Researcher: The target is an antibiotic biosynthesis monooxygenase from Croceimicrobium, possibly just one domain of it: MITHWKGDPPTAPYYAVIFISQKSEQLDGYAEADAEMMSEAQKQEGYLGYSSSGEPKQGIFISYWKDQESIQKWRAHSGHIQAKQNGKQSWYNYYHSIIAKVERSVIHGEWLEGIQ

The starting binder is a nanobody: QVQLVETGGGLVQAGGSLRLSCAASGNTSSIDDMGWFRQAPGKQRELVAAITIGGVTNYADSVKGRFTISRDNTKGSVYLQMNSLKPEDTAVYYCAAWNFLSLSVGIFYWGRGTQVTVSS

Folding the sequences together gives this model.
């Protein structure tokens, strides 16, 4: 399953924070850092879920948020988490970060795959 | 690609004030969020205050009401006004800057730090 909602799929409008990346060859500590960030984000008020595709070294990751205030609170909070993980200067050769408002969302069909 | 330089540290009496400044240089257009961290001897580095590019702040409970973070996005500068200083605030204070990459860890830049010593 590419998309993982925290609860039921949200009704628009809501926000998507999109991260497109290619990882470098130096990924020591990345998996642990990624897991801690995901765990903390899921606890945040206004976090709605995520979508991810294109692993392991390049792809698109999208987090979904109720409103811009929730995004800003996450940003301000996450700095202390990120500081603990700062052992290498760069895990990314390329990244593109986008904050977008979702005006309309339609889901059709069932995603058929194994356990997420 | 980003360098951070802190100024404004020093020795101050308890109850006094200091203002820390941090200037960013290099590719500063890629910086999203900034903050101040501190590390006392024998302790882990801790967040003091963070400020997003949109001006939203987060403070450690120990400094709330006494410290104020602000930023000038056009200069790439961040400031920490520290009032009602206590001996417990004695630490090396580090400026930090980072990207916002959704739920992924961003590129994190550190300054060299500036010493703040609060004597009774």
């Amino acid at each position: 399953m590419i998309t993982h909602w925290k609860g039921d799929p949200p009704t628009a409008p809501y926000y998507a924070v999109i991260f497109i990346s290619q990882k470098s060859e130096q990924l020591d500590g990345y998996a642990e850092a990624d897991a801690e960030m995901m765990s903390e984000a899921q606890k945040q008020e206004g976090y709605l879920g995520y979508s991810s595709s294109g692993e392991p070294k390049q792809g698109i990751f999208i987090s979904y948020w109720k409103d811009q205030e929730s995004i800003q609170k996450w940003r301000a909070h996450s700095g202390h988490i990120q500081a603990k993980q700062n052992g290498k200067q760069s895990w990314y050769n390329y990244y593109h970060s986008i904050i977008a408002k979702v005006e309309r969302s339609v889901i059709h069909g069932e995603w058929l795959e194994g356990i997420q | 690609q980003v360098q951070l330089v802190e100024t404004g540290g020093g020795l101050v009496q308890a109850g006094g004030s200091l203002r820390l400044s941090c200037a960013a240089s290099g590719n500063t257009s890629s910086i999203d969020d900034m903050g101040w961290f501190r590390q006392a001897p024998g302790k882990q580095r801790e967040l003091v205050a963070a400020i997003t590019i949109g001006g939203v702040t987060n403070y450690a409970d120990s400094v709330k009401g006494r410290f104020t973070i602000s930023r000038d996005n056009t200069k790439g500068s961040v400031y920490l006004q520290m009032n009602s200083l206590k001996p417990e605030d004695t630490a090396v204070y580090y400026c930090a800057a980072w990207n916002f990459l959704s739920l992924s860890v961003g590129i994190f830049y550190w300054g060299r730090g500036t010493q703040v010593t609060v004597s009774s």

How does it sit?

Modeller: The structures are computed, and all effects on binding are predictions that no experiment has checked. Numbering is sequential along each chain, not by an antibody scheme.

The binder's CDR3 lies between target strands bearing Val17, Phe19 and Tyr95 and helices bearing Met38, Trp74 and Gln82. Its CDR1 forms a salt bridge with target Arg75, CDR2 meets target Gln72 and Ala76, and the framework rests against target His80 and Ala83.

Researcher: Each round edits the baseline, the best design so far. What does V105F do in CDR3?

Modeller: Predicted affinity falls. Binder Val105 packs against target Ala33, Gln82 and Trp91, and its backbone hydrogen-bonds to Tyr92. Phenylalanine also reaches target Met37 and Gln85, but that bond goes, as does one from binder Ser102 to target Val17. The ring probably nudges the loop out of place.

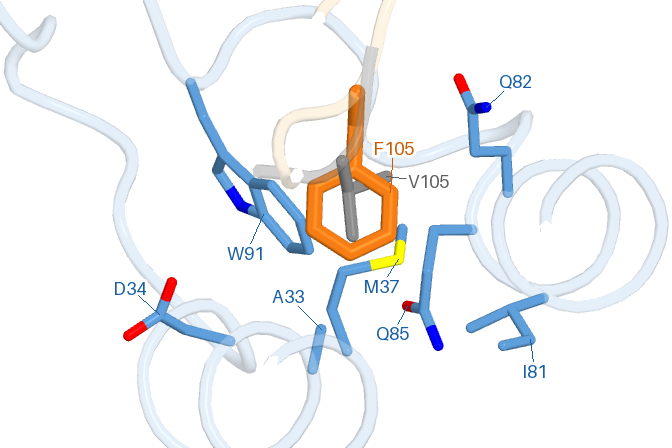
V105F near target Met37, Gln82 and Trp91, with the old side chain gray, the new one orange and target residues blue. Throughout, dashed lines are the polar contacts of just the one model drawn; the description keeps to bonds found in a majority of the models.

Researcher: And I53S, in CDR2?

Modeller: Predicted affinity rises, so I53S joins the baseline. Binder Ile53 only grazes target Arg75, whereas serine hydrogen-bonds to it. A small hydroxyl plausibly suits that charged neighbour better than a hydrocarbon does.

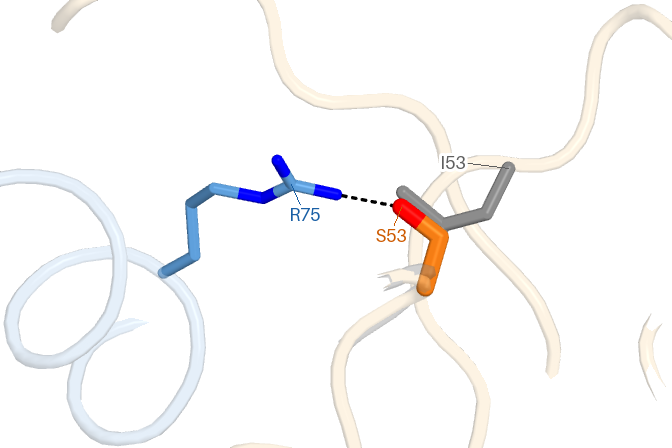
I53S beside target Arg75.

Researcher: What about F100W, in CDR3?

Modeller: It lowers predicted affinity. Binder Phe100 nestles among target Val17, Ile71, Trp74, Arg75 and Ile99, with a backbone hydrogen bond to Ser97. Tryptophan keeps the packing partners but loses the bond, which suggests that the larger ring fits only by shifting the backbone.

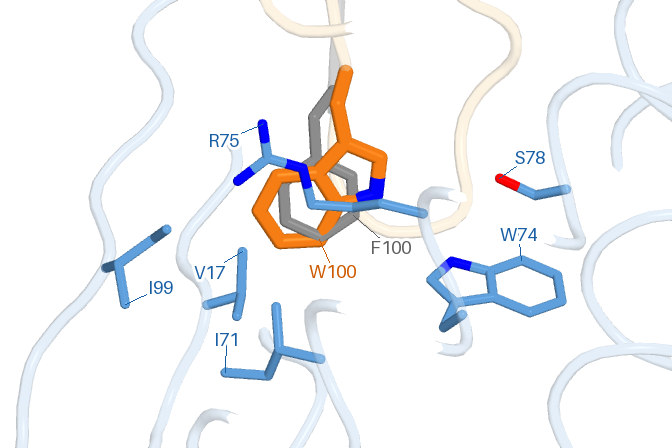
F100W among target Val17, Ile71, Trp74, Arg75 and Ile99.

Researcher: How does L101S fare next door?

Modeller: Predicted affinity drops. Binder Leu101 lies against the aromatic rings of target Phe19, Tyr92 and Tyr95. Serine keeps only Phe19, and is probably too short and polar to cover this hydrophobic patch.

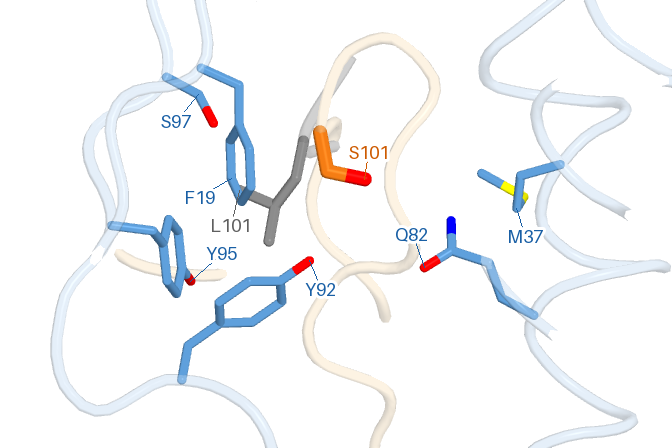
L101S near target Phe19, Tyr92 and Tyr95.

Researcher: What happens with G106K, further along CDR3?

Modeller: The predicted affinity goes down. Binder Gly106 hydrogen-bonds through its backbone to target Gln82. Lysine instead packs against Gln82 and bonds to target Ser78 and the Arg75 backbone, while binder Phe108 loses touch with target Ala83. The new bonds apparently do not repay the disturbance to the loop.

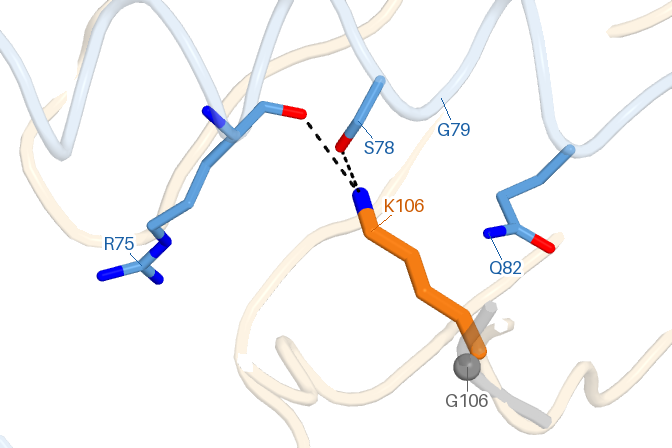
G106K near target Arg75, Ser78 and Gln82.

Researcher: And F100Q?

Modeller: Predicted affinity falls sharply. Glutamine finds a hydrogen bond to target Ser78 but gives up all of the phenylalanine's packing and its bond to target Ser97. Binder Ser102 also loses its backbone bond to target Trp74. A polar amide seems a poor substitute for a ring in this largely hydrophobic pocket.

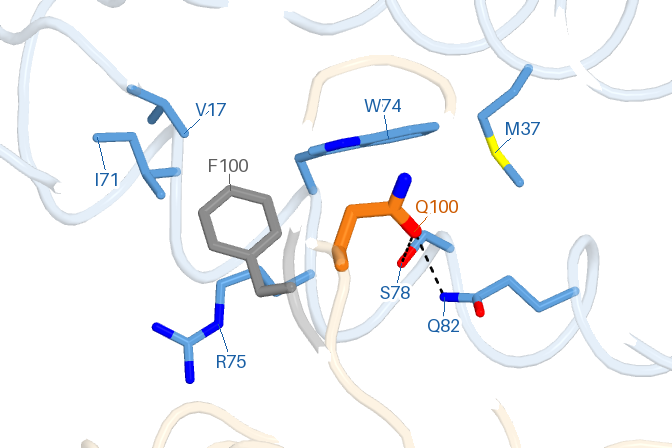
F100Q with target Val17, Ile71, Trp74 and Ser78.

Researcher: What does D33W do in CDR1?

Modeller: It brings a large fall in predicted affinity. Binder Asp33 packs against target Arg75 and supplies the salt bridge. With tryptophan, the binder has no reliable predicted placement, so there are no new contacts to interpret. Lost charge pairing, added bulk or both could be responsible.

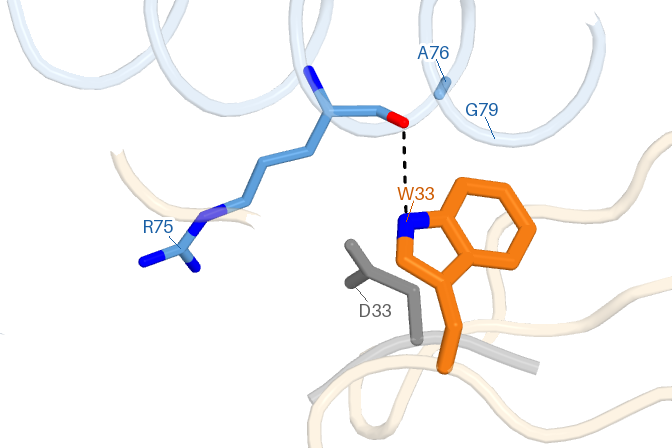
D33W near target Arg75, Ala76 and Gly79.

Researcher: What about V105D?

Modeller: Predicted affinity declines. In this baseline, binder Val105 touches target Gln82, Gln85 and Trp91 and bonds to Tyr92. Aspartate keeps only Gln82, and bonds to target Ser78 and the Gly79 backbone. Nearby, binder Ser102 loses its bonds to target Ser63 and Trp74, though other loop residues gain bonds. As with phenylalanine, the loop seems to resettle less favorably than with compact, nonpolar valine.

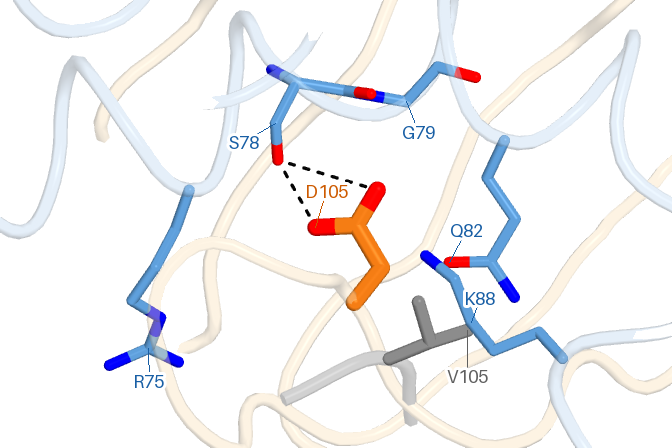
V105D near target Ser78, Gly79 and Gln82, with the old binder laid onto the new pose.

Researcher: And D32K, in CDR1?

Modeller: Predicted affinity falls steeply. Binder Asp32 hydrogen-bonds to target Arg75 through its backbone, and the lysine variant yields no dependable model of the complex. Lysine could in principle make the same bond, so a positive charge beside the arginine is a likelier cause, though that is an inference.

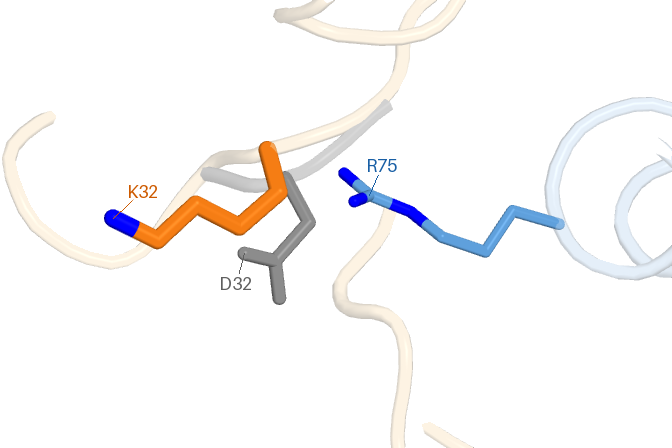
D32K beside target Arg75.

Researcher: How does Y109H do, at the end of CDR3?

Modeller: It raises predicted affinity and is carried forward alongside I53S. Neither tyrosine nor histidine at binder position 109 makes a lasting contact with the target, so the contacts do not explain the gain.

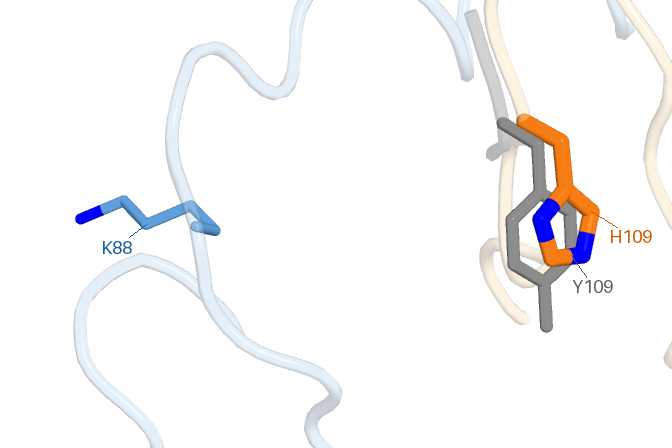
Y109H with target Lys88.

Researcher: What about S102G, in the middle of that loop?

Modeller: Predicted affinity rises, and S102G enters the baseline. Binder Ser102 packs against target Val17 and hydrogen-bonds to its backbone and to Ser63. Glycine gives these up, keeping only the backbone bond to target Trp74. Lost contacts cannot themselves explain a gain; perhaps glycine relieves crowding or lets the loop turn more easily.

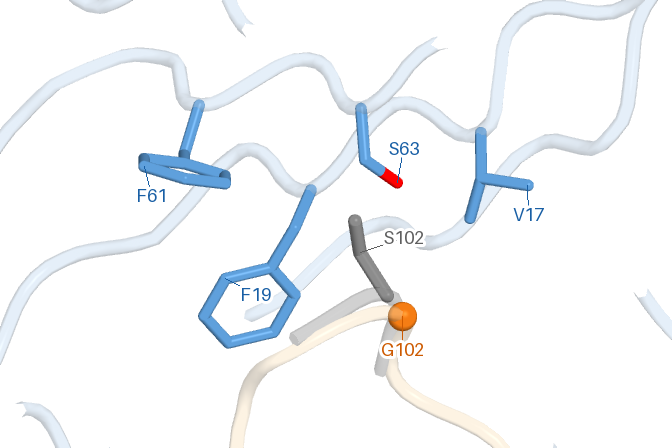
S102G near target Val17, Phe19, Phe61 and Ser63.

Researcher: And L101G beside it?

Modeller: There is a steep drop in predicted affinity. The leucine's packing against target Phe19, Tyr92 and Tyr95 gives way to glancing contact with Val17, Phe19 and Ser97. Binder Asn99 and Leu103 pick up contacts, apparently without compensating. Together with the serine result, this suggests that the aromatic patch needs a substantial hydrophobic side chain.

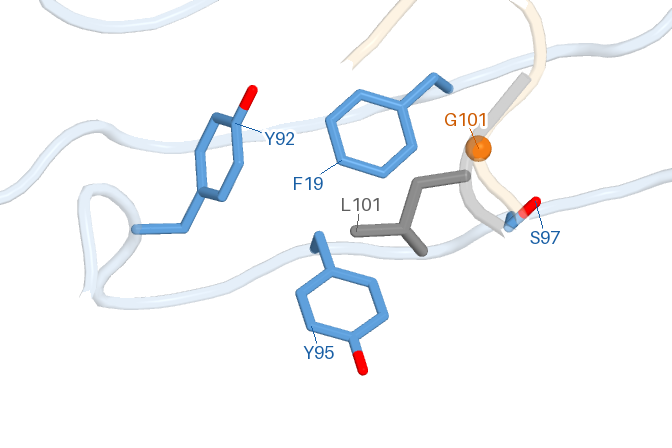
L101G near target Phe19, Tyr92, Tyr95 and Ser97.

Researcher: What does F100V give?

Modeller: Predicted affinity falls a long way. Of the phenylalanine's partners, valine keeps only target Arg75, and the bond to target Ser97 disappears. Hydrophobicity alone seems insufficient: valine is probably too short for the pocket, glutamine too polar and tryptophan somewhat too large.

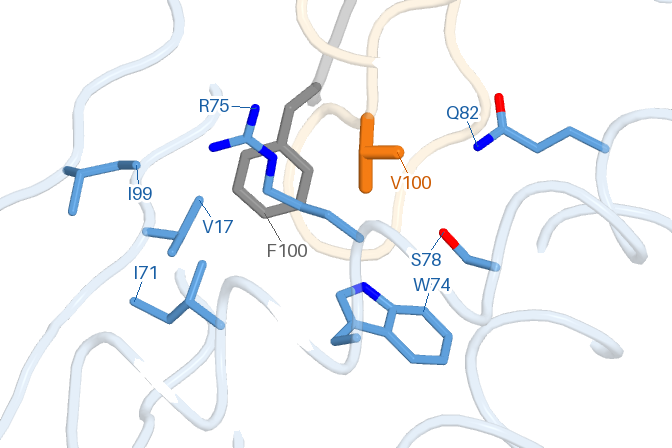
F100V with target Val17, Ile71, Trp74, Arg75 and Ile99.

Researcher: And G102Y?

Modeller: It lowers predicted affinity greatly. Tyrosine packs against target Val17, Phe19 and Phe61, but the glycine's backbone bond to target Trp74 is lost, along with the bond from binder Val105 to target Tyr92. Glycine outdoing both serine and tyrosine suggests that there is little room here for a side chain.

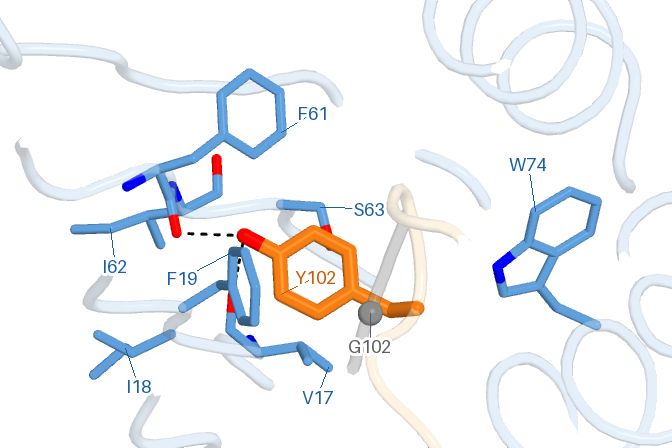
G102Y among target Val17, Phe19, Phe61 and Trp74.

Researcher: What about G54Q, in CDR2?

Modeller: Predicted affinity is essentially unchanged, so the baseline stays. Binder Gly54 just brushes target Gln72, and glutamine packs against it. This contact, probably at the rim of the interface, seems to add little.

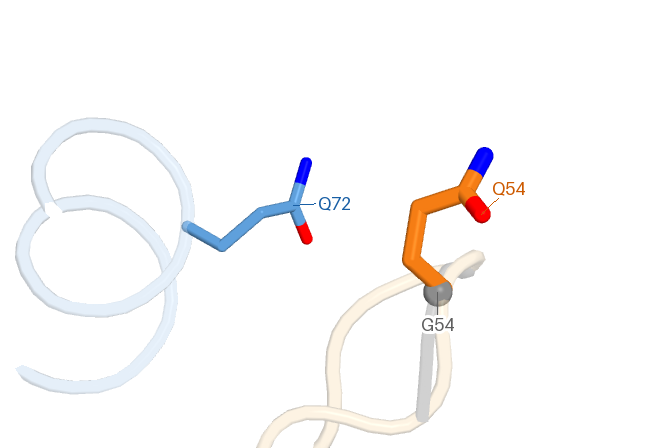
G54Q beside target Gln72.

Researcher: And S104P, in CDR3?

Modeller: Predicted affinity falls. Serine and proline both touch target Phe19, but contacts shift elsewhere: binder Leu103 leaves target Ser63, and binder Ala50 and Asn58 leave target Ala76 and His77, while binder Phe37 gains target His80. Proline restricts the backbone, which may alter how the whole binder sits.

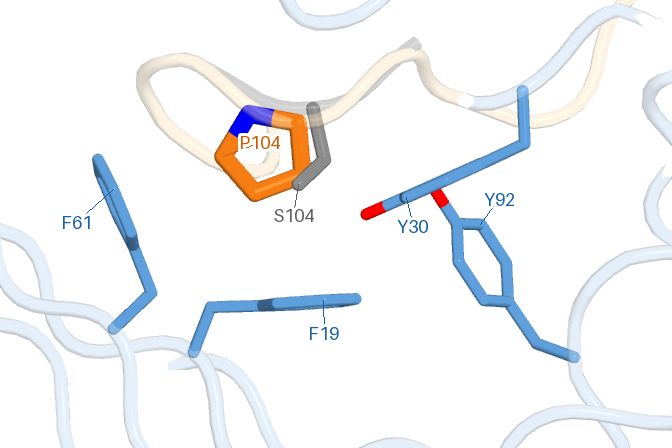
S104P near target Phe19, Tyr30, Phe61 and Tyr92.

Researcher: Which design is best overall?

Modeller: The one carrying I53S, S102G and Y109H. Its predicted affinity is far above that of the start, and its interface is modelled with confidence.

Its sequence is: QVQLVETGGGLVQAGGSLRLSCAASGNTSSIDDMGWFRQAPGKQRELVAAITSGGVTNYADSVKGRFTISRDNTKGSVYLQMNSLKPEDTAVYYCAAWNFLGLSVGIFHWGRGTQVTVSS

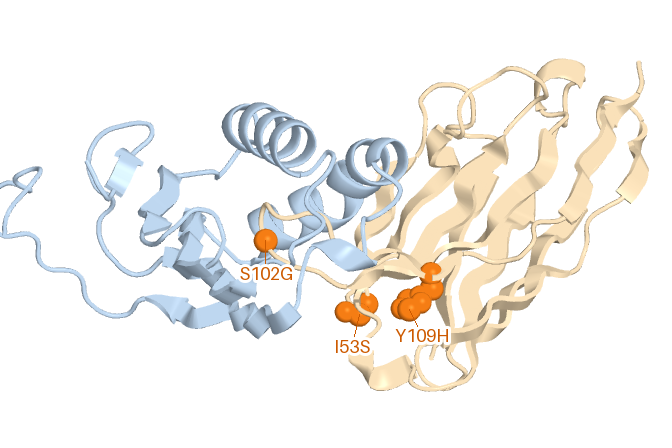
The final complex, with the target pale blue, the binder pale orange and the side chains that differ from the start as orange spheres.

Researcher: What does this target want from a binder?

Modeller: The predictions favor a CDR3 that matches hydrophobic surfaces closely in size. That means phenylalanine at binder position 100 for the pocket around target Val17, Ile71 and Trp74, leucine at 101 against target Phe19, Tyr92 and Tyr95, and valine at 105 beside target Trp91. Binder Leu103 also packs broadly, against target Met38, Phe61 and Trp74, though no round tests it.

In that loop they favor glycine at 102 and 106, where the backbone hydrogen-bonds to the target, serine over proline at 104 and, for unclear reasons, histidine over tyrosine at 109. Around target Arg75, they favor aspartate at binder positions 32 and 33 and serine at 53.

They disfavor bulk or positive charge in place of those aspartates, small or polar replacements for the hydrophobic anchors, and larger side chains that gain contacts at the expense of the loop's backbone hydrogen bonds.